The starting design is an 87-residue helical minibinder that lays its third helix against human mitochondrial glutaredoxin-2.

Target sequence: SAGWLDRAAGAAGAAAAAASGMESNTSSSLENLATAPVNQIQETISDNCVVIFSKTSCSYCTMAKKLFHDMNVNYKVVELDLLEYGNQFQDALYKMTGERTVPRIFVNGTFIGGATDTHRLHKEGKLLPLVHQCYLKKSKRKEFQ

Starting binder: MSEELREILEEIKEVLREFKEKGEASDDMIERLKELRARLKKMEPSEEDKEKVNRMMFLLYSMTHDFKLGKGEEYLELIEEGVELFE

The predicted pose of the binder on its target:
């Protein structure tokens, strides 16, 4: 489950532990901060067949959502501009995918590109086979959550 | 399940039988599947059937989209299995 999204959207974390003797452990704390978004992204893309990292006003993001909606595939959206730590997630997505741009689209745990890349895969008949590898199986997994 | 859903599922089975007999799908068969998907989209299934109807619509979309690209036949077995989930 990606329950961290519910908590992250409402979390008022006091993240500035700058003074409390963190001098010797500063690199460890920074590594944990840099690693947490990656872990949360990995959890989300593992739990959901189709994941779109998006921003609410992004027209390319809307196009990608419509693509999956029209094929009757339930997709998970993470709206980075609504997250308290959205910039940190974009940084993690940059490390993972090579770009900070939205959308960042994952199918079956694998990055497949942005909106243009995804539409091209669909036009070439390469998108649906990727979705079929996971969608029907992952929808059944929700019965146990 | 509703009578409308049963009728749609039986028509899907009929198209699949015709495909197996002919060894290929015609444009007419693909258009019939598209119409059946549209009927599924307009009906209001029971809570029990909602996910199965959505899965069937996804499979029909896949078959009809990929068929125009020469790849739709690979979804036929999945469509048959999907019909069986309603039984």
């Amino acid at each position: 489950s990606a329950g961290w999204l519910d908590r992250a959207a409402g979390a008022a974390g006091a993240a500035a532990a700058a003074a409390s003797g963190m001098e010797s452990n500063t690199s460890s704390s920074l590594e944990n901060l840099a690693t947490a978004p990656v872990n949360q992204i990995q959890e989300t893309i593992s739990d959901n067949c189709v994941v779109i990292f998006s921003k609410t006003s992004c027209s390319y993001c809307t196009m990608a959502k419509k693509l999956f909606h029209d094929m009757n595939v339930n997709y998970k959206v993470v709206e980075l501009d609504l997250l308290e730590y959205g910039n940190q997630f974009q940084d993690a997505l940059y490390k993972m995918t090579g770009e900070r741009t939205v959308p960042r689209i994952f199918v079956n745990g694998t990055f497949i590109g942005g909106a243009t890349d995804t539409h091209r895969l669909h036009k070439e008949g390469k998108l649906l086979p990727l979705v079929h590898q996971c969608y029907l199986k992952k929808s059944k997994r929700k019965e146990f959550q | 399940m509703s009578e409308e859903l049963r009728e749609i599922l039986e028509e899907i089975k009929e198209v699949l039988r015709e495909f197996k007999e002919k060894g290929e799908a015609s444009d007419d068969m693909i258009e019939r599947l598209k119409e059946l998907r549209a009927r599924l989209k307009k009906m209001e299934p029971s809570e029990e059937d909602k996910e199965k109807v959505n899965r069937m619509m996804f499979l029909l979309y896949s078959m009809t989209h990929d068929f125009k690209l020469g790849k739709g036949e690979e979804y036929l077995e999945l469509i048959e299995e999907g019909v069986e989930l309603f039984e």

All structures and outcomes here are computed, so every change in binding is a prediction rather than a measurement.

On helix 3, the binder's F58 sits among target M71, V73, L128, V131, H132 and Y135, while its Y61 and H65 meet target H122 and L128. Binder R37 and N54 hydrogen-bond to target N72. Below, residues belong to the binder unless marked as the target's.

Q: What do E11Q and M57K do to the starting design?

A: The design ranks higher and becomes the running best. K57 on helix 3 rests against target N72 as methionine did, and position 11 on helix 1 has no lasting contact. Hydrogen bonds come and go elsewhere, leaving no clear explanation for the gain.

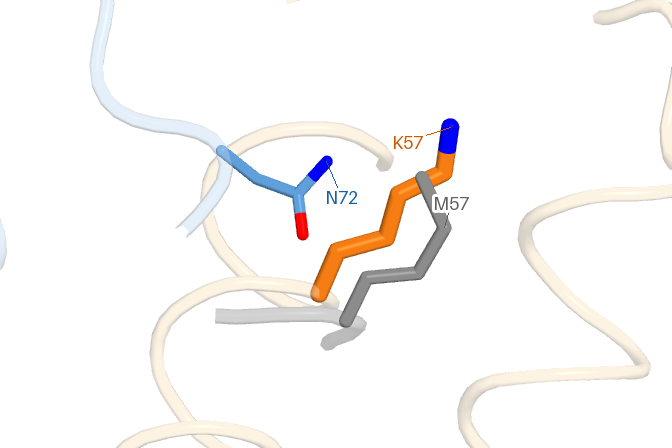
M57K beside target N72, with the old side chain gray, the new one orange and the target's residues blue. In every panel, a dashed line is a polar contact in that particular model; a bond that most other predictions lack is treated as absent in the text.

Q: How do N54L, K71N and L85Q fare?

A: The modelled interaction gets far weaker, and they are dropped. Leucine gives up N54's hydrogen bonds to target N72, N74 and Y135. On helix 4, Q85 loses hold of target L136 and K138, while loop residue N71 only grazes the target. The binder also shifts, so the blame is hard to assign.

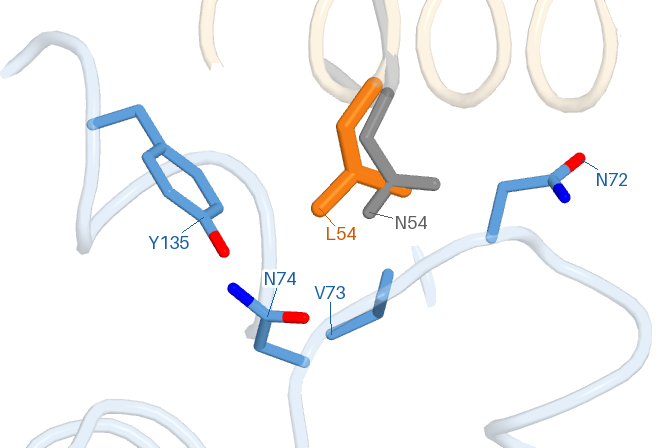
N54L with target N72, V73, N74 and Y135.

Q: What about H65Q with Y75N?

A: The rank is about the same, and the running best stays. Q65 keeps target L128 but leaves target H122. In the loop, N75 loses tyrosine's hydrogen bond to the backbone of target G125. A new bond from K71 to the backbone of target E124 may compensate.

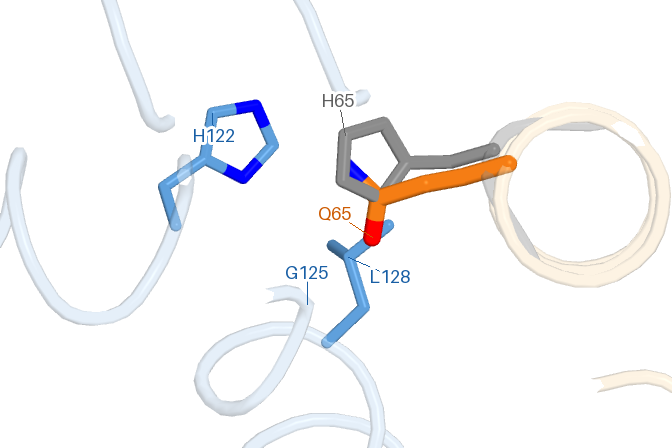
H65Q with target H122, G125 and L128.

Q: The next round combines R55K, Y61L and L78S. What happens?

A: It ranks far lower and is discarded. K55 and L61 lean on the same target residues as their predecessors, while S78 on helix 4 no longer reaches target P129. Smaller side chains at 61 and 78 may cover the nonpolar surface less well.

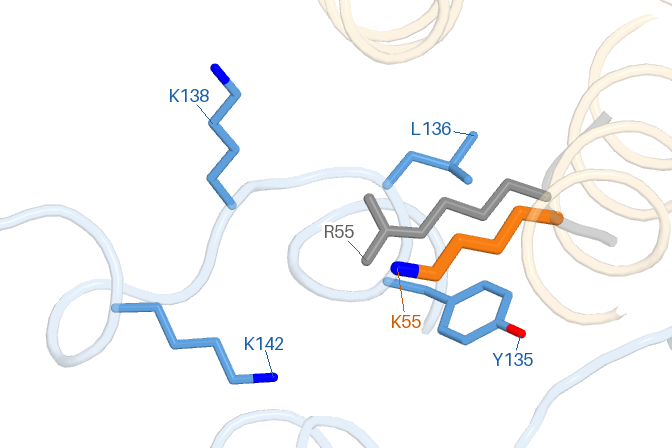
R55K with target Y135, L136, K138 and K142.

Q: Where do L5A, N54Q and Y75H lead?

A: To a design slightly superior by the score, so all three carry forward. Q54 keeps the hydrogen bonds to target N72 and N74, though not to target Y135. H75 still touches target P129, and A5 on helix 1 has no stable contact. S62 regains a hydrogen bond to target H132, which may contribute.

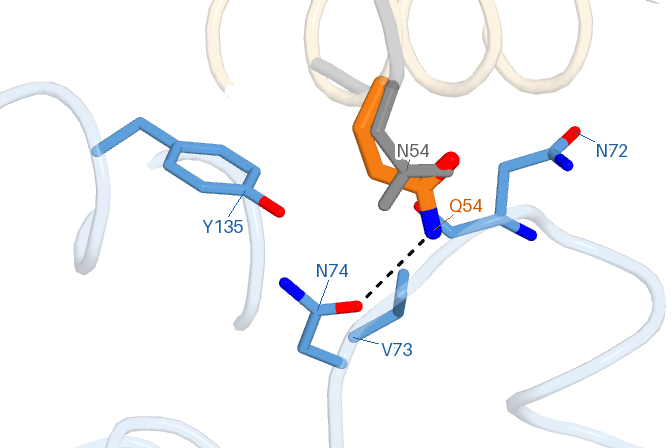
N54Q with target N72, V73, N74 and Y135.

Q: What comes of K57I, F58A and S62Y, all on helix 3?

A: This is expected to be a far weaker binder, and it is set aside. It cannot be placed reliably on the target, so its contacts are unknown. Alanine removes the ring that filled a largely hydrophobic patch, and tyrosine replaces the serine bonded to target H132, but no single mutation is isolated.

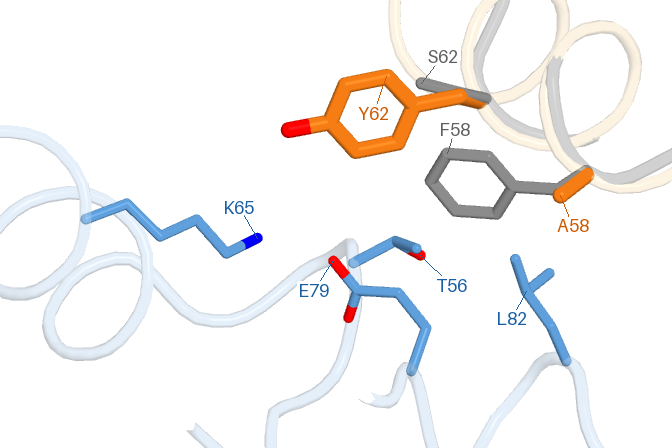
F58A and S62Y, with the old binder laid onto the new pose, near target T56, K65, E79 and L82.

Q: And R55F, Y61H and H65T?

A: The design ranks lower and is not kept. F55 still lies against target Y135, but H61 retains only target M71, and T65 only target L128. Both hydrogen bonds to target H122 disappear, a plausible source of the decline.

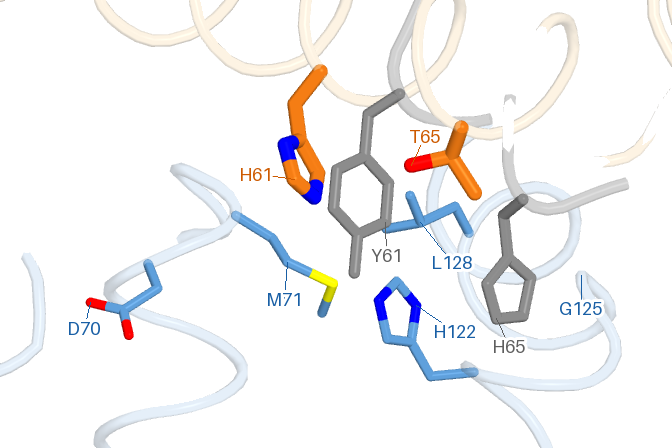
Y61H and H65T with target D70, M71, H122, G125 and L128.

Q: How does Y61I with L85F compare?

A: It is far inferior by the score, so the running best holds. Lacking tyrosine's reach and hydroxyl, I61 touches target M71 and N72 but not target H122 or L128. F85 loses target Y135 and L136, and R37's hydrogen bonds go too. These losses probably add up.

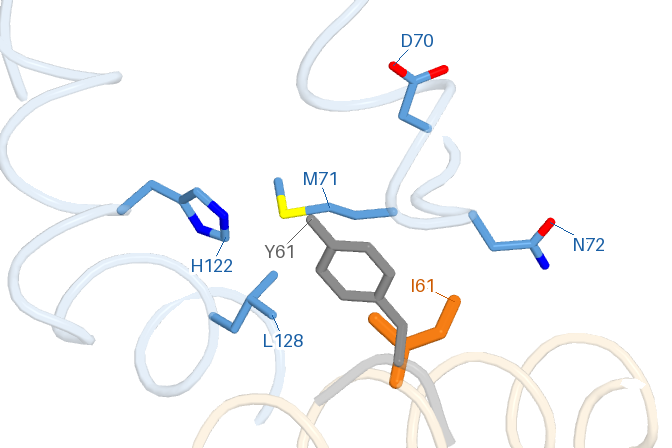
Y61I with target D70, M71, N72, H122 and L128.

Q: What is the effect of S62F and L69Q?

A: The modelled interaction is essentially unchanged, and neither is adopted. F62 trades a hydrogen bond to target H132 for broader contact across target L128, P129 and H132, while Y61 loses target H122. The gains and losses may cancel. Position 69 only skims the target either way.

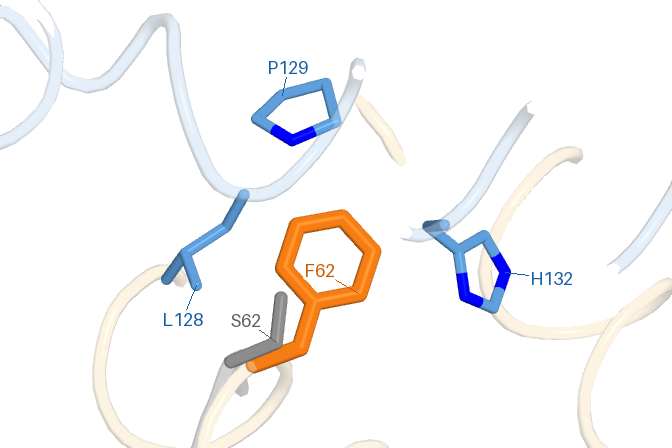
S62F with target L128, P129 and H132.

Q: What happens with V15I, D66L and G82R?

A: The modelled interaction gets slightly stronger, giving a new running best. Where glycine hardly reached the target, R82 on helix 4 hydrogen-bonds to target H132 and lies along target Y135 and L136. L66 adds contact with target G125, while I15 stays off the interface. The extra coverage likely helps, though the credit cannot be divided.

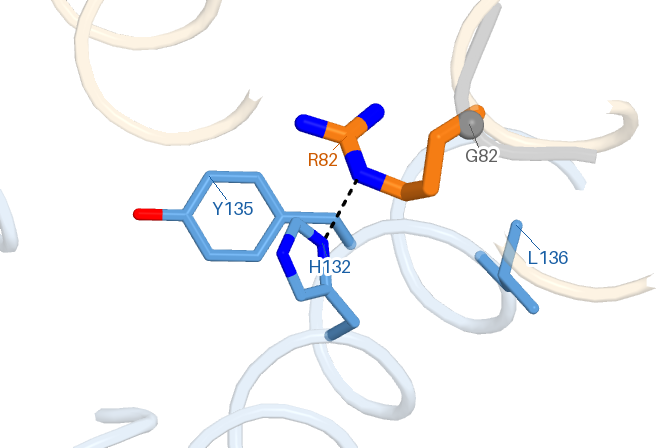
G82R with target H132, Y135 and L136.

Q: How does a round of L66S, L78Y and L85W turn out?

A: It ranks about level, and the running best remains. W85 trades target L136 for target S139 and K140, plus a hydrogen bond to the backbone of target K138. Y78 also leaves target L136, and S66 lets go of target G125. Contact seems to be relocated more than added.

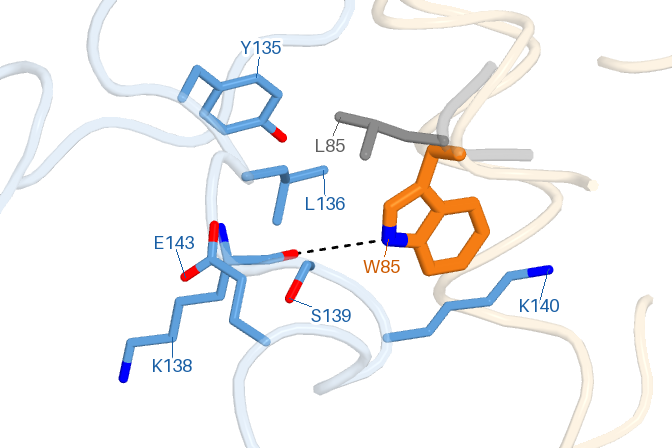
L85W with target Y135, L136, K138, S139, K140 and E143.

Q: What do Q54H and F58A do together?

A: The design ranks far lower, and both are dropped. H54 preserves glutamine's contacts with target N72 and N74. A58, however, touches only target N72 and leaves the hydrophobic patch, making the missing ring the likelier cause.

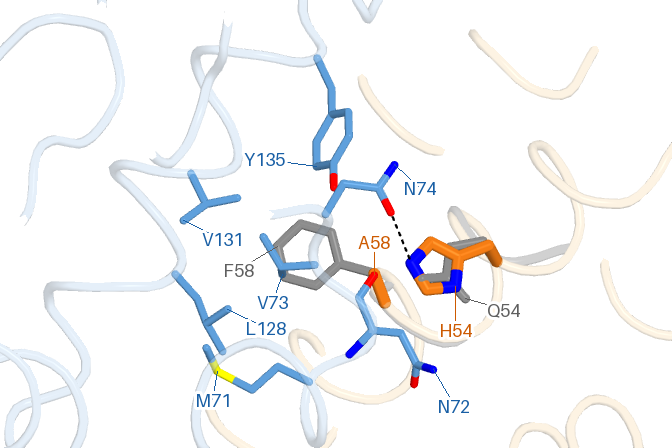
F58A and Q54H with target M71, N72, V73, N74, L128, V131 and Y135.

Q: What about F58I, L66Q and R82L?

A: A far weaker binder is expected, so none carries forward. Isoleucine is hydrophobic, yet it misses target M71, L128, V131 and H132, suggesting that size and shape matter at 58. L82 also loses arginine's hydrogen bond to target H132, although Q66 gains one to the backbone of target G125.

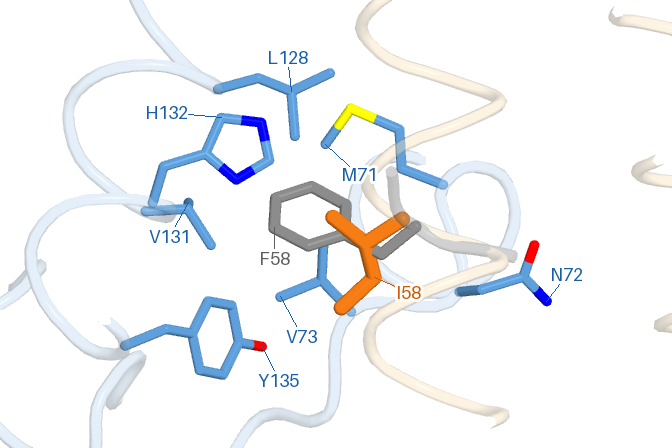
F58I with target M71, N72, V73, L128, V131, H132 and Y135.

Q: How do Y61N and E81M fare?

A: The pair is far inferior by the score and is rejected. No dependable pose emerges. Y61 had spanned target D70, M71, H122 and L128, and E81 on helix 4 had touched target L136. Asparagine is probably too short to replace the ring, though E81M may share the blame.

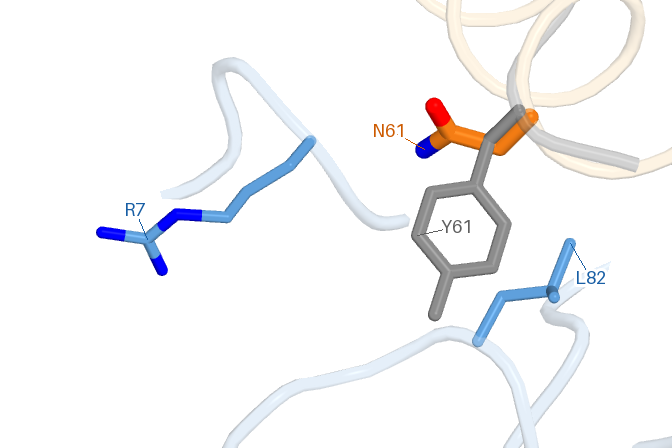
Y61N, with the old binder laid onto the new pose, near target R7 and L82.

The best design overall carries L5A, E11Q, V15I, N54Q, M57K, D66L, Y75H and G82R. It ranks far higher than the start, and its interface is predicted with confidence.

Final binder: MSEEAREILEQIKEILREFKEKGEASDDMIERLKELRARLKKMEPSEEDKEKVQRMKFLLYSMTHLFKLGKGEEHLELIEERVELFE

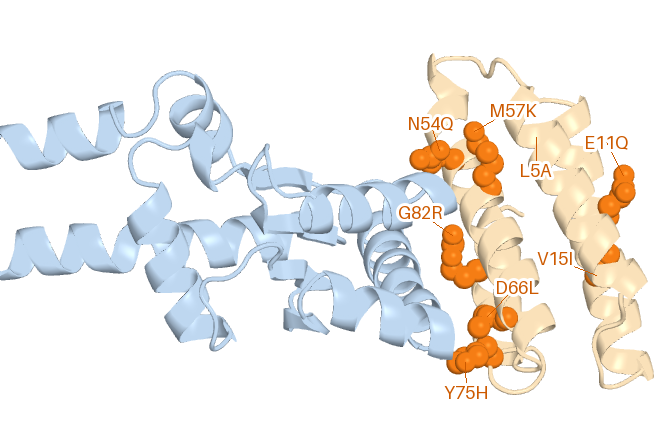
The final complex, with the target pale blue, the binder pale orange and side chains that differ from the start as orange spheres.

For this target, the predictions favor two aromatic residues on helix 3: F58 in the patch around target V73, L128, V131 and Y135, and Y61 reaching from target M71 to a hydrogen bond with target H122. Every round that replaces either ranks lower, usually far lower, although other mutations always come along.

Around that core, they favor a polar side chain such as glutamine at 54 to bond with target N72 and N74, with R37 bonding nearby. On helix 4, the favored design uses leucines at 78 and 85 and a long, hydrogen-bonding arginine at 82 to cover target P129, H132, Y135 and L136. Positions 62 and 75 look more tolerant, though added bulk at 62, 78 or 85 brings no evident gain. The changes to avoid are smaller side chains at 58 or 61 and, more tentatively, a nonpolar one at 54.